# Shaping a minibinder for an Arcobacteraceae metallohydrolase

The target is a metallohydrolase from Arcobacteraceae, or possibly one domain of it. Its binding site spans strands, loops and part of a helix, mixing acidic side chains with polar and nonpolar patches.

Target sequence: MSYTKIAFLPVDNGNMTFIKLNDVNETTILYDMYIREKATDPNDKTYDVLQYLKDNLKTDSKGRHFVDVFILSHHDDDHIRGFENYFYTGDIKDISDKCEKIYIKEIWGSSRFFKKANIFHTLQSNAKVFNTEMRRRYELHKKYDAIQEEGNRIIILGKSDDDKTDHVENIVYEIGDSIHFLNNRNLSSKIDINILGPIEQQKDEIDDLYKRKNRGSVILQLNIEQDSYINQILLTGDAGADVLQYMYNIYHLSKFKYDILLAPHHCSKYSMFNKLSDGSCEISENALELLSQAKSGAKIIASCREFGKDTPPHKEAKKEYENIVGESNFFYTLGYKKGSEPIEFELTGFGHKEIVKTTKAKITTASAISVGEARGHG

The binder has 63 residues and meets the site with two helices and their connecting loop.

Starting binder: MTELEKLLEEMREIREEADKHFEENIAPGKKASDEAKETFEQLNEEFNKVRDQWYDLFLELNQ

Here is the predicted structure of the unmutated complex.
């Protein structure tokens, strides 16, 4: 018997979160991606995330790799890097029998960056390719009234004033909605996903490109059932303190309970501090309270590089996360075994259990960490 | 009118009510009362229930 697995892959200050559900189809979910241009270069010493996908993704009858659901949280390059090079785009009917690229059965993306609004021209190459593929799938849905064919499916997250009334309500999920149909399969016995963001575009975004780009993150609470226990995963993209304050104002705090939190914005302090108009910072008490909804034994995972620079990750945020969950329950991806392995958990009927791989070298201390968990059974 | 079309129309009606409630009682930039949050949650639950009925029927008819 295998459990549902969640993995946080070691990328630079990007994000790449992989989930393999233990349903009969072993449904796969990828939240963001970061594949370096030289991922196949043997001289690249970084962890080979492309090989990780090839080892963990299913293949079709032609041996082509696919992901069931791909979710883009935010259109910055560090959340979509490598998309053009390693993912198939175009009508699934045109895919080569020997295609080496990974294809996506169902894409989820934010309505904020889907539109023809003035923001499209500010997107980097990979984000433009992704948005073009979203548009292609959307136009097929409009033409045929239903999303049926694997490789042409789309889910739109968030409110879209331009397109809301154009016969697409069945693929639009707004804040407050939930999802348990993945790739046209009812998975309500395994997973229910609460849509918490992207938040509605605010008036102070009109003249502020930075706010417009940073407030559009897809934010999800995943509720994954195992043996009547609900493992709750909070995926936060690049949410800043203003986004968290907005969510604090509109939801009960129970929507933010977590067993595992992806720390927003690569452990940026600006997810906990408001930057004032005079350039000073003050703590956002409500954003911090939202982030503090940790369940017993919860983990906080920062997808980030080493600390000690003026950009994320910030030591101030790390300190607060460690205060919430304890020092041993805070992880960051390039610090975990020096970025040589993903941070992985099984989701069990008693919570989550770290998956620790044994090696013959100095990694033996990581095997010692797993000794305590061996008595806990998963 | 098909049953799928009836369910989509019901979804539209609930969404319109939820949008109105949100604009009047939850509007960005102010803290919503516990009562307004509860109403918003209830409307979303009603919407999700009808969407589930639509999706289950859609899958049945197409599989």
């Amino acid at each position: 018997m295998s459990y549902t697995k969640i993995a946080f892959l070691p990328v630079d200050n990007g994000n790449m979160t992989f989930i393999k559900l233990n349903d009969v189809n072993e449904t796969t979910i990828l939240y963001d991606m970061y594949i370096r241009e030289k991922a196949t270069d043997p001289n690249d010493k970084t962890y080979d995330v492309l090989q990780y996908l090839k080892d963990n993704l299913k293949t079709d009858s032609k041996g082509r790799h696919f992901v069931d659901v791909f979710i883009l949280s935010h259109h910055d390059d560090d959340h979509i890097r490598g998309f053009e090079n390693y993912f198939y785009t175009g009508d699934i009917k045109d895919i080569s029998d020997k295609c080496e690229k990974i294809y996506i059965k169902e894409i989820w993306g934010s309505s904020r960056f889907f539109k023809k609004a003035n923001i499209f021209h500010t997107l980097q190459s990979n984000a433009k390719v992704f948005n073009t593929e979203m548009r292609r799938r959307y136009e097929l849905h409009k033409k045929y009234d239903a999303i049926q064919e694997e490789g042409n499916r789309i889910i739109i997250l968030g409110k879209s004033d331009d397109d809301k009334t154009d016969h697409v309500e069945n693929i639009v999920y707004e804040i407050g909605d939930s999802i348990h149909f993945l790739n046209n399969r009812n998975l309500s016995s395994k997973i229910d996903i609460n849509i918490l963001g992207p938040i509605e575009q605010q008036k102070d975004e009109i003249d502020d490109l930075y706010k417009r780009k940073n407030r559009g993150s897809v934010i999800l609470q995943l509720n994954i059932e195992q043996d009547s226990y609900i493992n709750q995963i909070l995926l936060t993209g690049d949410a800043g303190a203003d986004v968290l304050q907005y969510m604090y104002n509109i939801y009960h705090l129970s929507k933010f309970k977590y067993d595992i939190l992806l720390a927003p914005h690569h452990c940026s302090k600006y997810s906990m501090f408001n930057k004032l108009s005079d350039g000073s910072c003050e703590i956002s008490e409500n954003a911090l309270e939202l982030l503090s909804q940790a369940k017993s034994g919860a983990k906080i995972i920062a997808s980030c590089r080493e600390f000690g620079k003026d950009t994320p990750p910030h030591k101030e945020a790390k300190k607060e996360y460690e205060n919430i969950v304890g020092e041993s329950n805070f992880f960051y991806t390039l610090g975990y075994k020096k970025g040589s392995e993903p941070i992985e958990f099984e989701l069990t009927g008693f919570g989550h259990k770290e998956i620790v791989k044994t090696t013959k070298a100095k990694i033996t201390t990581a095997s010692a960490i797993s000794v305590g968990e061996a008595r806990g059974h998963g | 009118m098909t049953e799928l079309e009836k369910l989509l129309e019901e979804m539209r009606e609930i969404r319109e009510e939820a949008d109105k409630h949100f604009e009047e009682n939850i509007a960005p930039g102010k803290k919503a009362s516990d009562e307004a949050k509860e109403t918003f949650e209830q409307l979303n639950e009603e919407f999700n229930k009808v969407r589930d009925q639509w999706y289950d029927l859609f899958l049945e008819l197409n599989q």

All structures and binding effects described here come from computation, and none is an experimental result. Each mutant is compared with the template, the best design so far. Residues numbered above 63 always belong to the target.

## The early turns of helix 2

What does E41A do in the binder's second helix?

It is predicted to weaken binding, so the template keeps E41. The glutamate forms a salt bridge with target K255, whereas the small, neutral alanine finds no lasting partner. Losing that charge pair may explain the result, although hydrogen bonds from binder R51 to target Y173 and from binder D56 to target N186 also disappear.

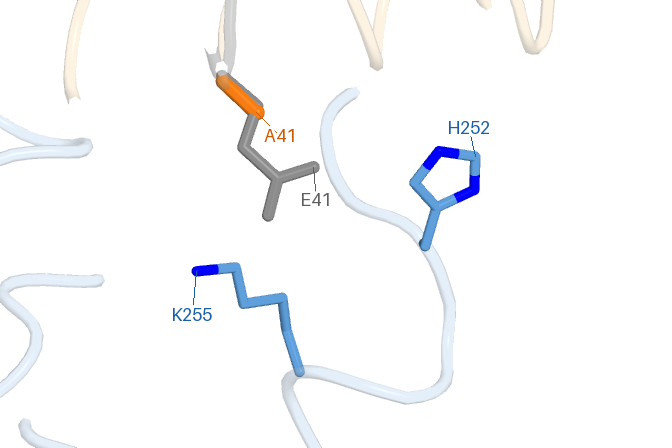
E41A near target H252 and K255, with the old side chain in gray, the new one in orange and target residues in blue. In every panel, a dashed line is a polar contact in that particular model; the text goes by what most predictions agree on, which may be fewer bonds.

How does K37I fare, one turn earlier?

This mutant is a better predicted binder and becomes the template. Lysine lies against target I250, Y251 and H252 and hydrogen-bonds to the backbone of Y248 and Y251. Isoleucine gives up those bonds but retains the packing, which suggests that a branched nonpolar side chain suits this patch.

Changes elsewhere may contribute. Binder K31 now bonds to the Y248 backbone, F22 reaches target I250 and R12 pairs with target D166, while the E41 salt bridge is lost.

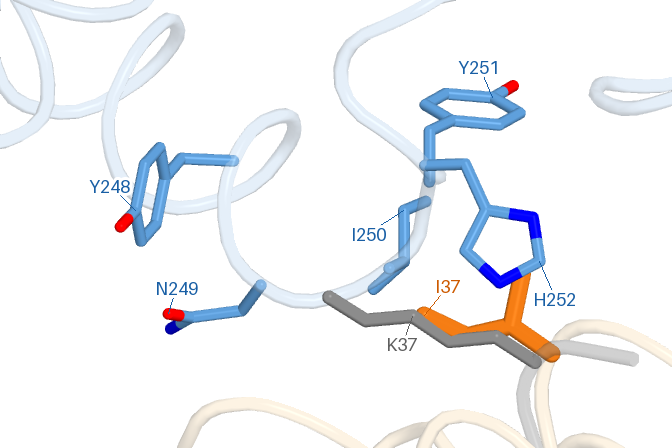
K37I beside target Y248, I250, Y251 and H252.

## The middle of the helices

What happens when helix 1 takes R15Q and D19T together?

By the model, the mutant is far less likely to bind, and both mutations are dropped. In the template, R15 forms salt bridges with target E174 and D177, and D19 pairs with target K159 while sitting near the like-charged E174. The mutant cannot be placed reliably on the target, so its contacts are unknown. Removing complementary charges is a plausible cause, but the effects of the two mutations cannot be separated.

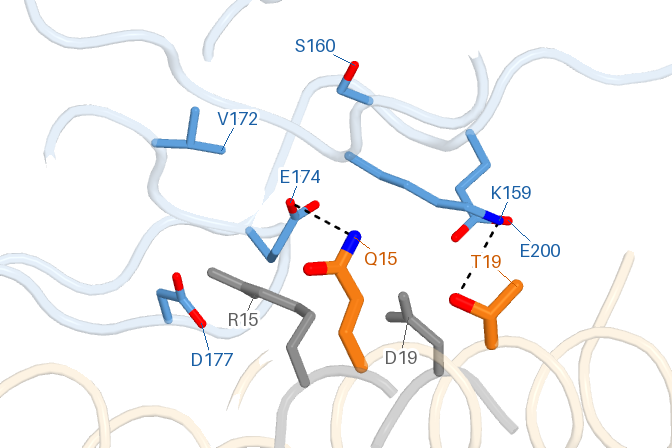
R15Q and D19T with target K159, E174 and D177.

What comes of combining F40W and F47K on helix 2?

The pair is predicted to strengthen binding, and both join K37I in the template. F40 only grazes target I175 and G176, whereas the larger tryptophan rests against them and extends to I250 and Y251. At position 47, a phenyl ring lying against target D177 gives way to a lysine that forms a salt bridge with it.

Fuller nonpolar coverage and better charge matching could each help, so neither mutation earns the credit alone. The gain comes even though binder R15 loses its bridges to E174 and D177.

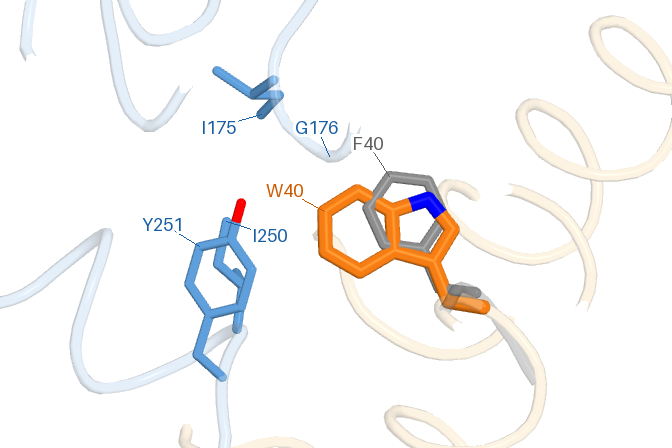
F40W among target I175, G176, I250 and Y251.

## The loop and the later turns of helix 2

Does pairing K30E in the loop with D56A on helix 2 change anything?

Predicted binding stays about level, and the template stands. Residue 30 only skims target N249 with either charge. Alanine at 56 loses the hydrogen bond to target N186 and just brushes F181, suggesting that this bond contributes little.

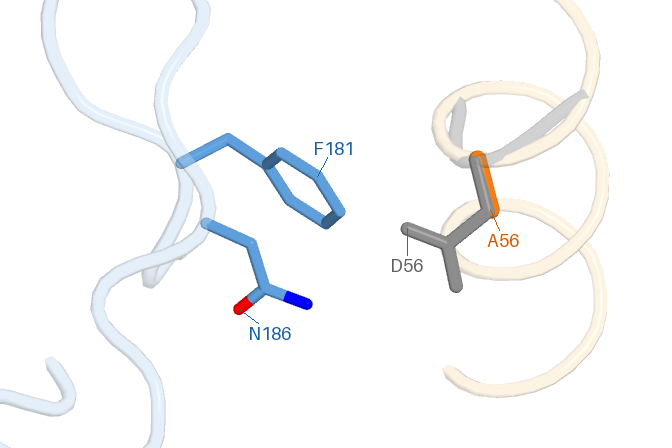
D56A beside target F181 and N186.

How do N48T and Y55L perform together on helix 2?

The mutant is about as likely to bind as the template, by the model, and is not adopted. Threonine replaces a hydrogen bond to target S178 with simple packing. Leucine stays against target F181 but loses tyrosine's packing and hydrogen bond with N184. New contacts, including a bond from binder R51 to the target N170 backbone, may offset these losses.

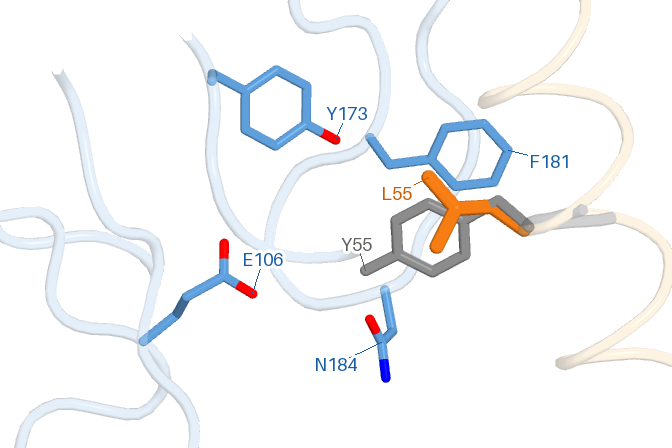
Y55L with target Y173, F181 and N184.

And what does N48T do alone?

It leaves predicted binding essentially unchanged, so N48 stays. The hydrogen bond to target S178 again disappears, and threonine makes only glancing contact with S178 and H180. Binder R51 again gains a bond to the N170 backbone, so the lost bond may be either minor or compensated.

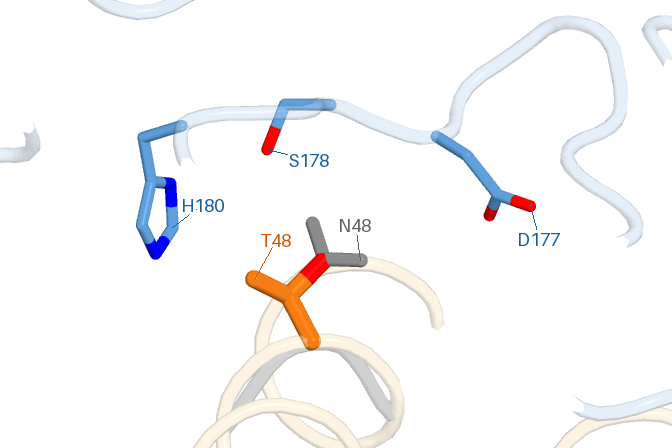
N48T near target D177, S178 and H180.

## Charged side chains around the site

What is the effect of R12K on helix 1?

The mutant is neither a better nor a poorer predicted binder, and the template keeps arginine. Lysine still touches target E169 but lacks arginine's salt bridge to it. Binder R15 meanwhile regains its bridge to target E174, perhaps balancing the exchange across this acidic surface.

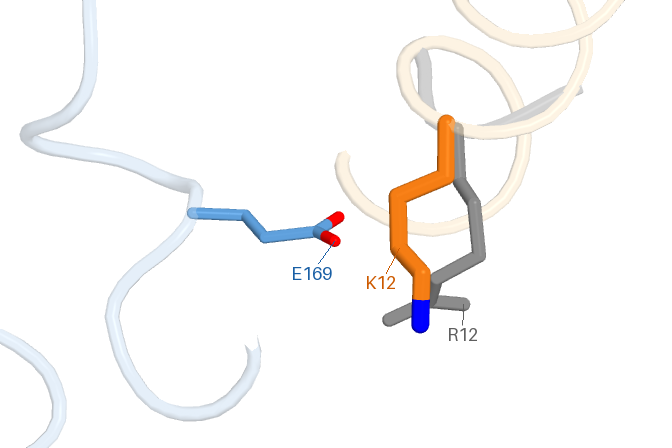
R12K beside target E169.

What if the loop mutation K30E is made by itself?

The prediction hardly moves, and K30 remains. Both lysine and glutamate make only faint contact with target N249. Tolerance of a full charge reversal suggests that this position lies outside the working interface.

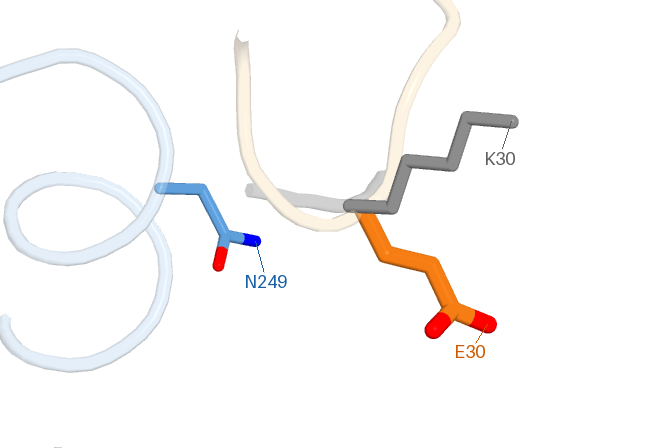
K30E near target N249.

How does the design respond to E38Q, early in helix 2?

Modelled binding is about the same, and the mutation is set aside. Glutamine removes the charge while keeping a similar shape, and like glutamate it scarcely reaches target H252. The bridge from binder R15 to target E174 returns here too, without an evident benefit.

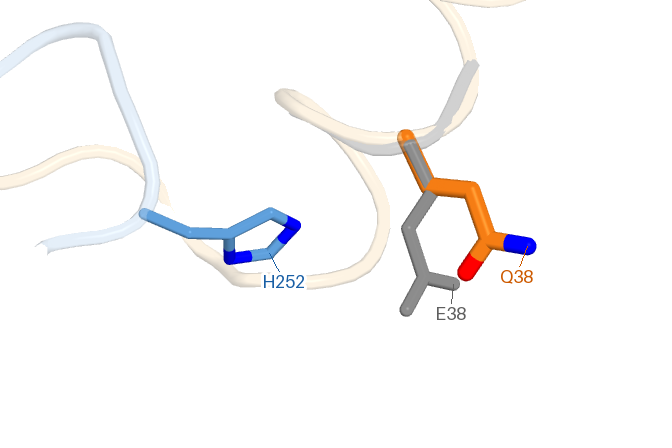
E38Q near target H252.

What follows from D56N, toward the other end of that helix?

This mutant is a comparable predicted binder, so the template is unchanged. Asparagine preserves the hydrogen bond to target N186 and adds contact with F181, while binder E5 comes near the like-charged target D145. Taken with the earlier alanine mutant, this suggests that position 56 does not need a negative charge.

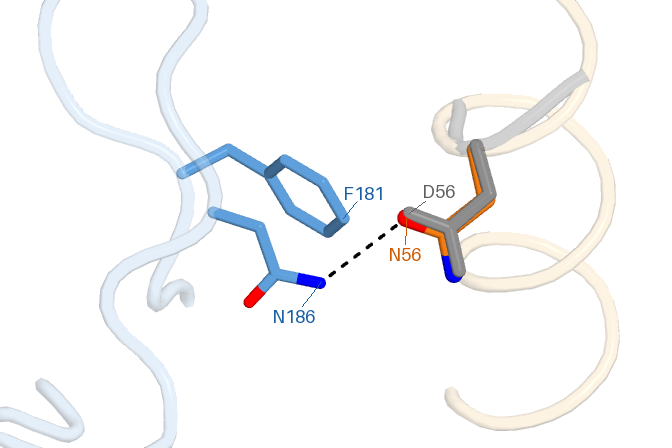
D56N with target F181 and N186.

## Along the target's strands and neighboring loops

What do M11L on helix 1 and N44Y on helix 2 do together?

They make no clear difference to predicted binding, and neither is kept. Methionine has marginal contact with target E169 and N170, and leucine has no steady partner. Tyrosine lies against target G176 and D177 but gives up asparagine's hydrogen bond to the G176 backbone. The added surface may simply replace the lost bond.

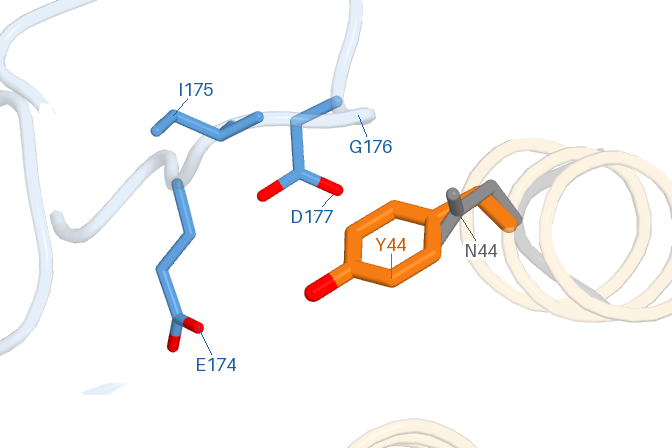
N44Y beside target E174, I175, G176 and D177.

Where does R12H on helix 1, combined with F58W on helix 2, leave the design?

The model puts it roughly level with the template, which is retained. Histidine touches and hydrogen-bonds to target E169 in place of the salt bridge, and binder R15 gains contacts with target E169, V172 and E174. Tryptophan meets target A146 and Q148 just as phenylalanine does, so the larger ring appears to find no new partner.

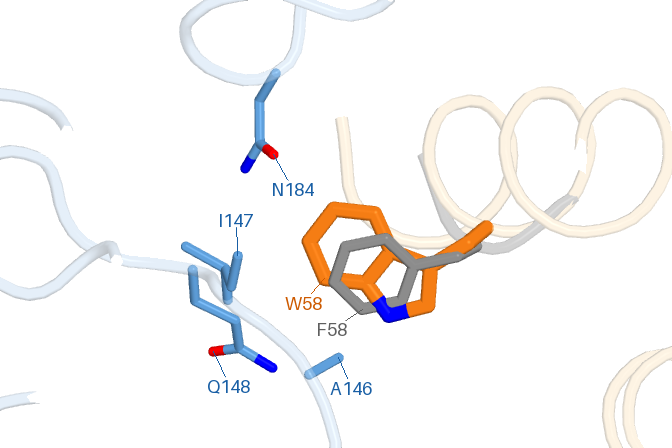
F58W near target A146, I147 and Q148.

What does R51Y do on helix 2?

It is predicted to weaken binding greatly, and R51 stays. Arginine hydrogen-bonds to the backbone of target V172, lies against Y173 and forms a salt bridge with D177. With tyrosine, the model finds no convincing bound arrangement. A rigid, neutral ring probably cannot reproduce arginine's combination of reach, positive charge and hydrogen-bond donors.

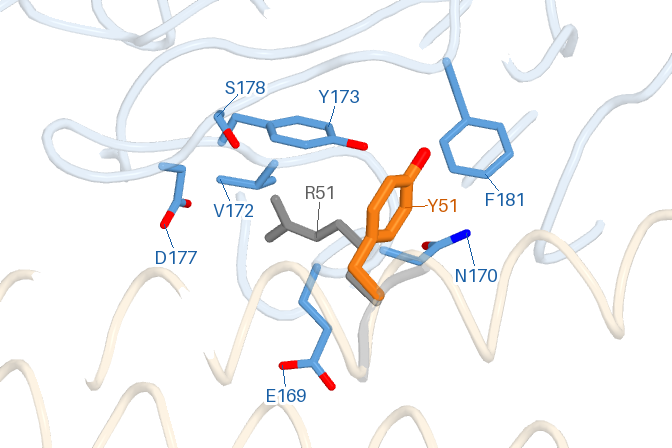
R51Y laid onto the template's pose, with target V172, Y173 and D177.

How does Y55I compare, one turn farther along?

Predicted binding is little changed, and the template keeps tyrosine. Isoleucine maintains contact with target F181 while losing the packing and hydrogen bond with N184. Leucine behaves similarly in the earlier double mutant, so a nonpolar contact with F181 seems sufficient here.

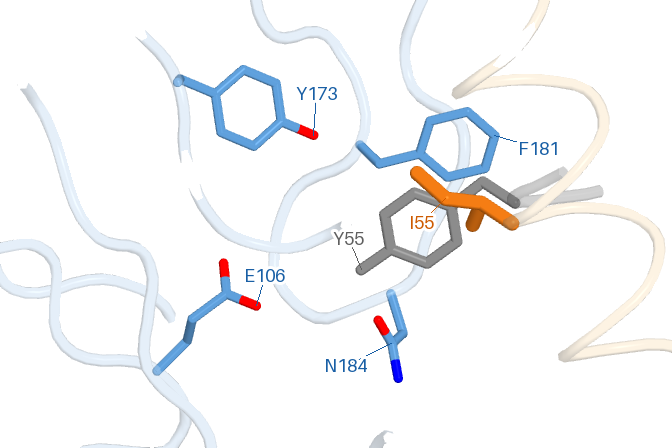
Y55I with target Y173, F181 and N184.

## The whole interface

The best design carries K37I, F40W and F47K. It is a better predicted binder than the starting design, and its interface is modelled with confidence.

Final binder: MTELEKLLEEMREIREEADKHFEENIAPGKKASDEAIETWEQLNEEKNKVRDQWYDLFLELNQ

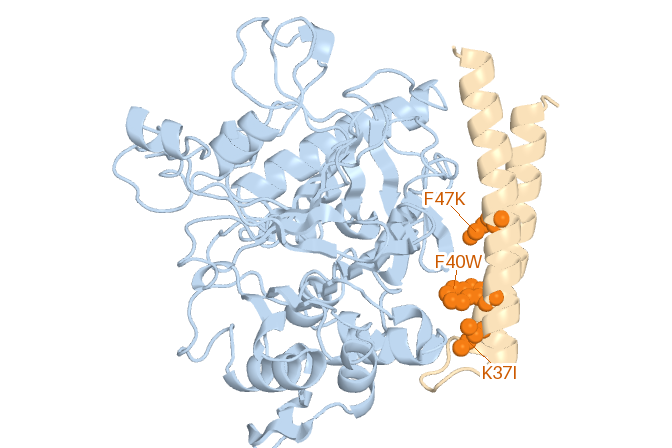
The final complex, with the target in pale blue, the binder in pale orange and the side chains changed by K37I, F40W and F47K as orange spheres.

The predictions favor positive charge facing target D177. Binder R51 has the strongest single-mutation support, and K47 joins it there. They also favor nonpolar side chains over target I175, I250 and Y251, supplied by the branched I37 and the broad W40, although the benefits of W40 and K47 are seen only together.

Other modelled contacts remain untested by mutation. Binder F22 and I26 cover the same nonpolar patch, K31 and A32 hydrogen-bond to the target around N249, and L59 rests on target F181. Binder positions 12, 30, 38, 44, 48, 56 and 58 tolerate the replacements tried, and position 55 accepts aromatic or aliphatic side chains against F181.

By these predictions, the changes to avoid are tyrosine in place of R51, the joint loss of charge at R15 and D19, and alanine in place of E41. Extra bulk at 44 or 58 brings no predicted gain in the combinations tried, so larger side chains look most promising where they can cover additional nonpolar surface.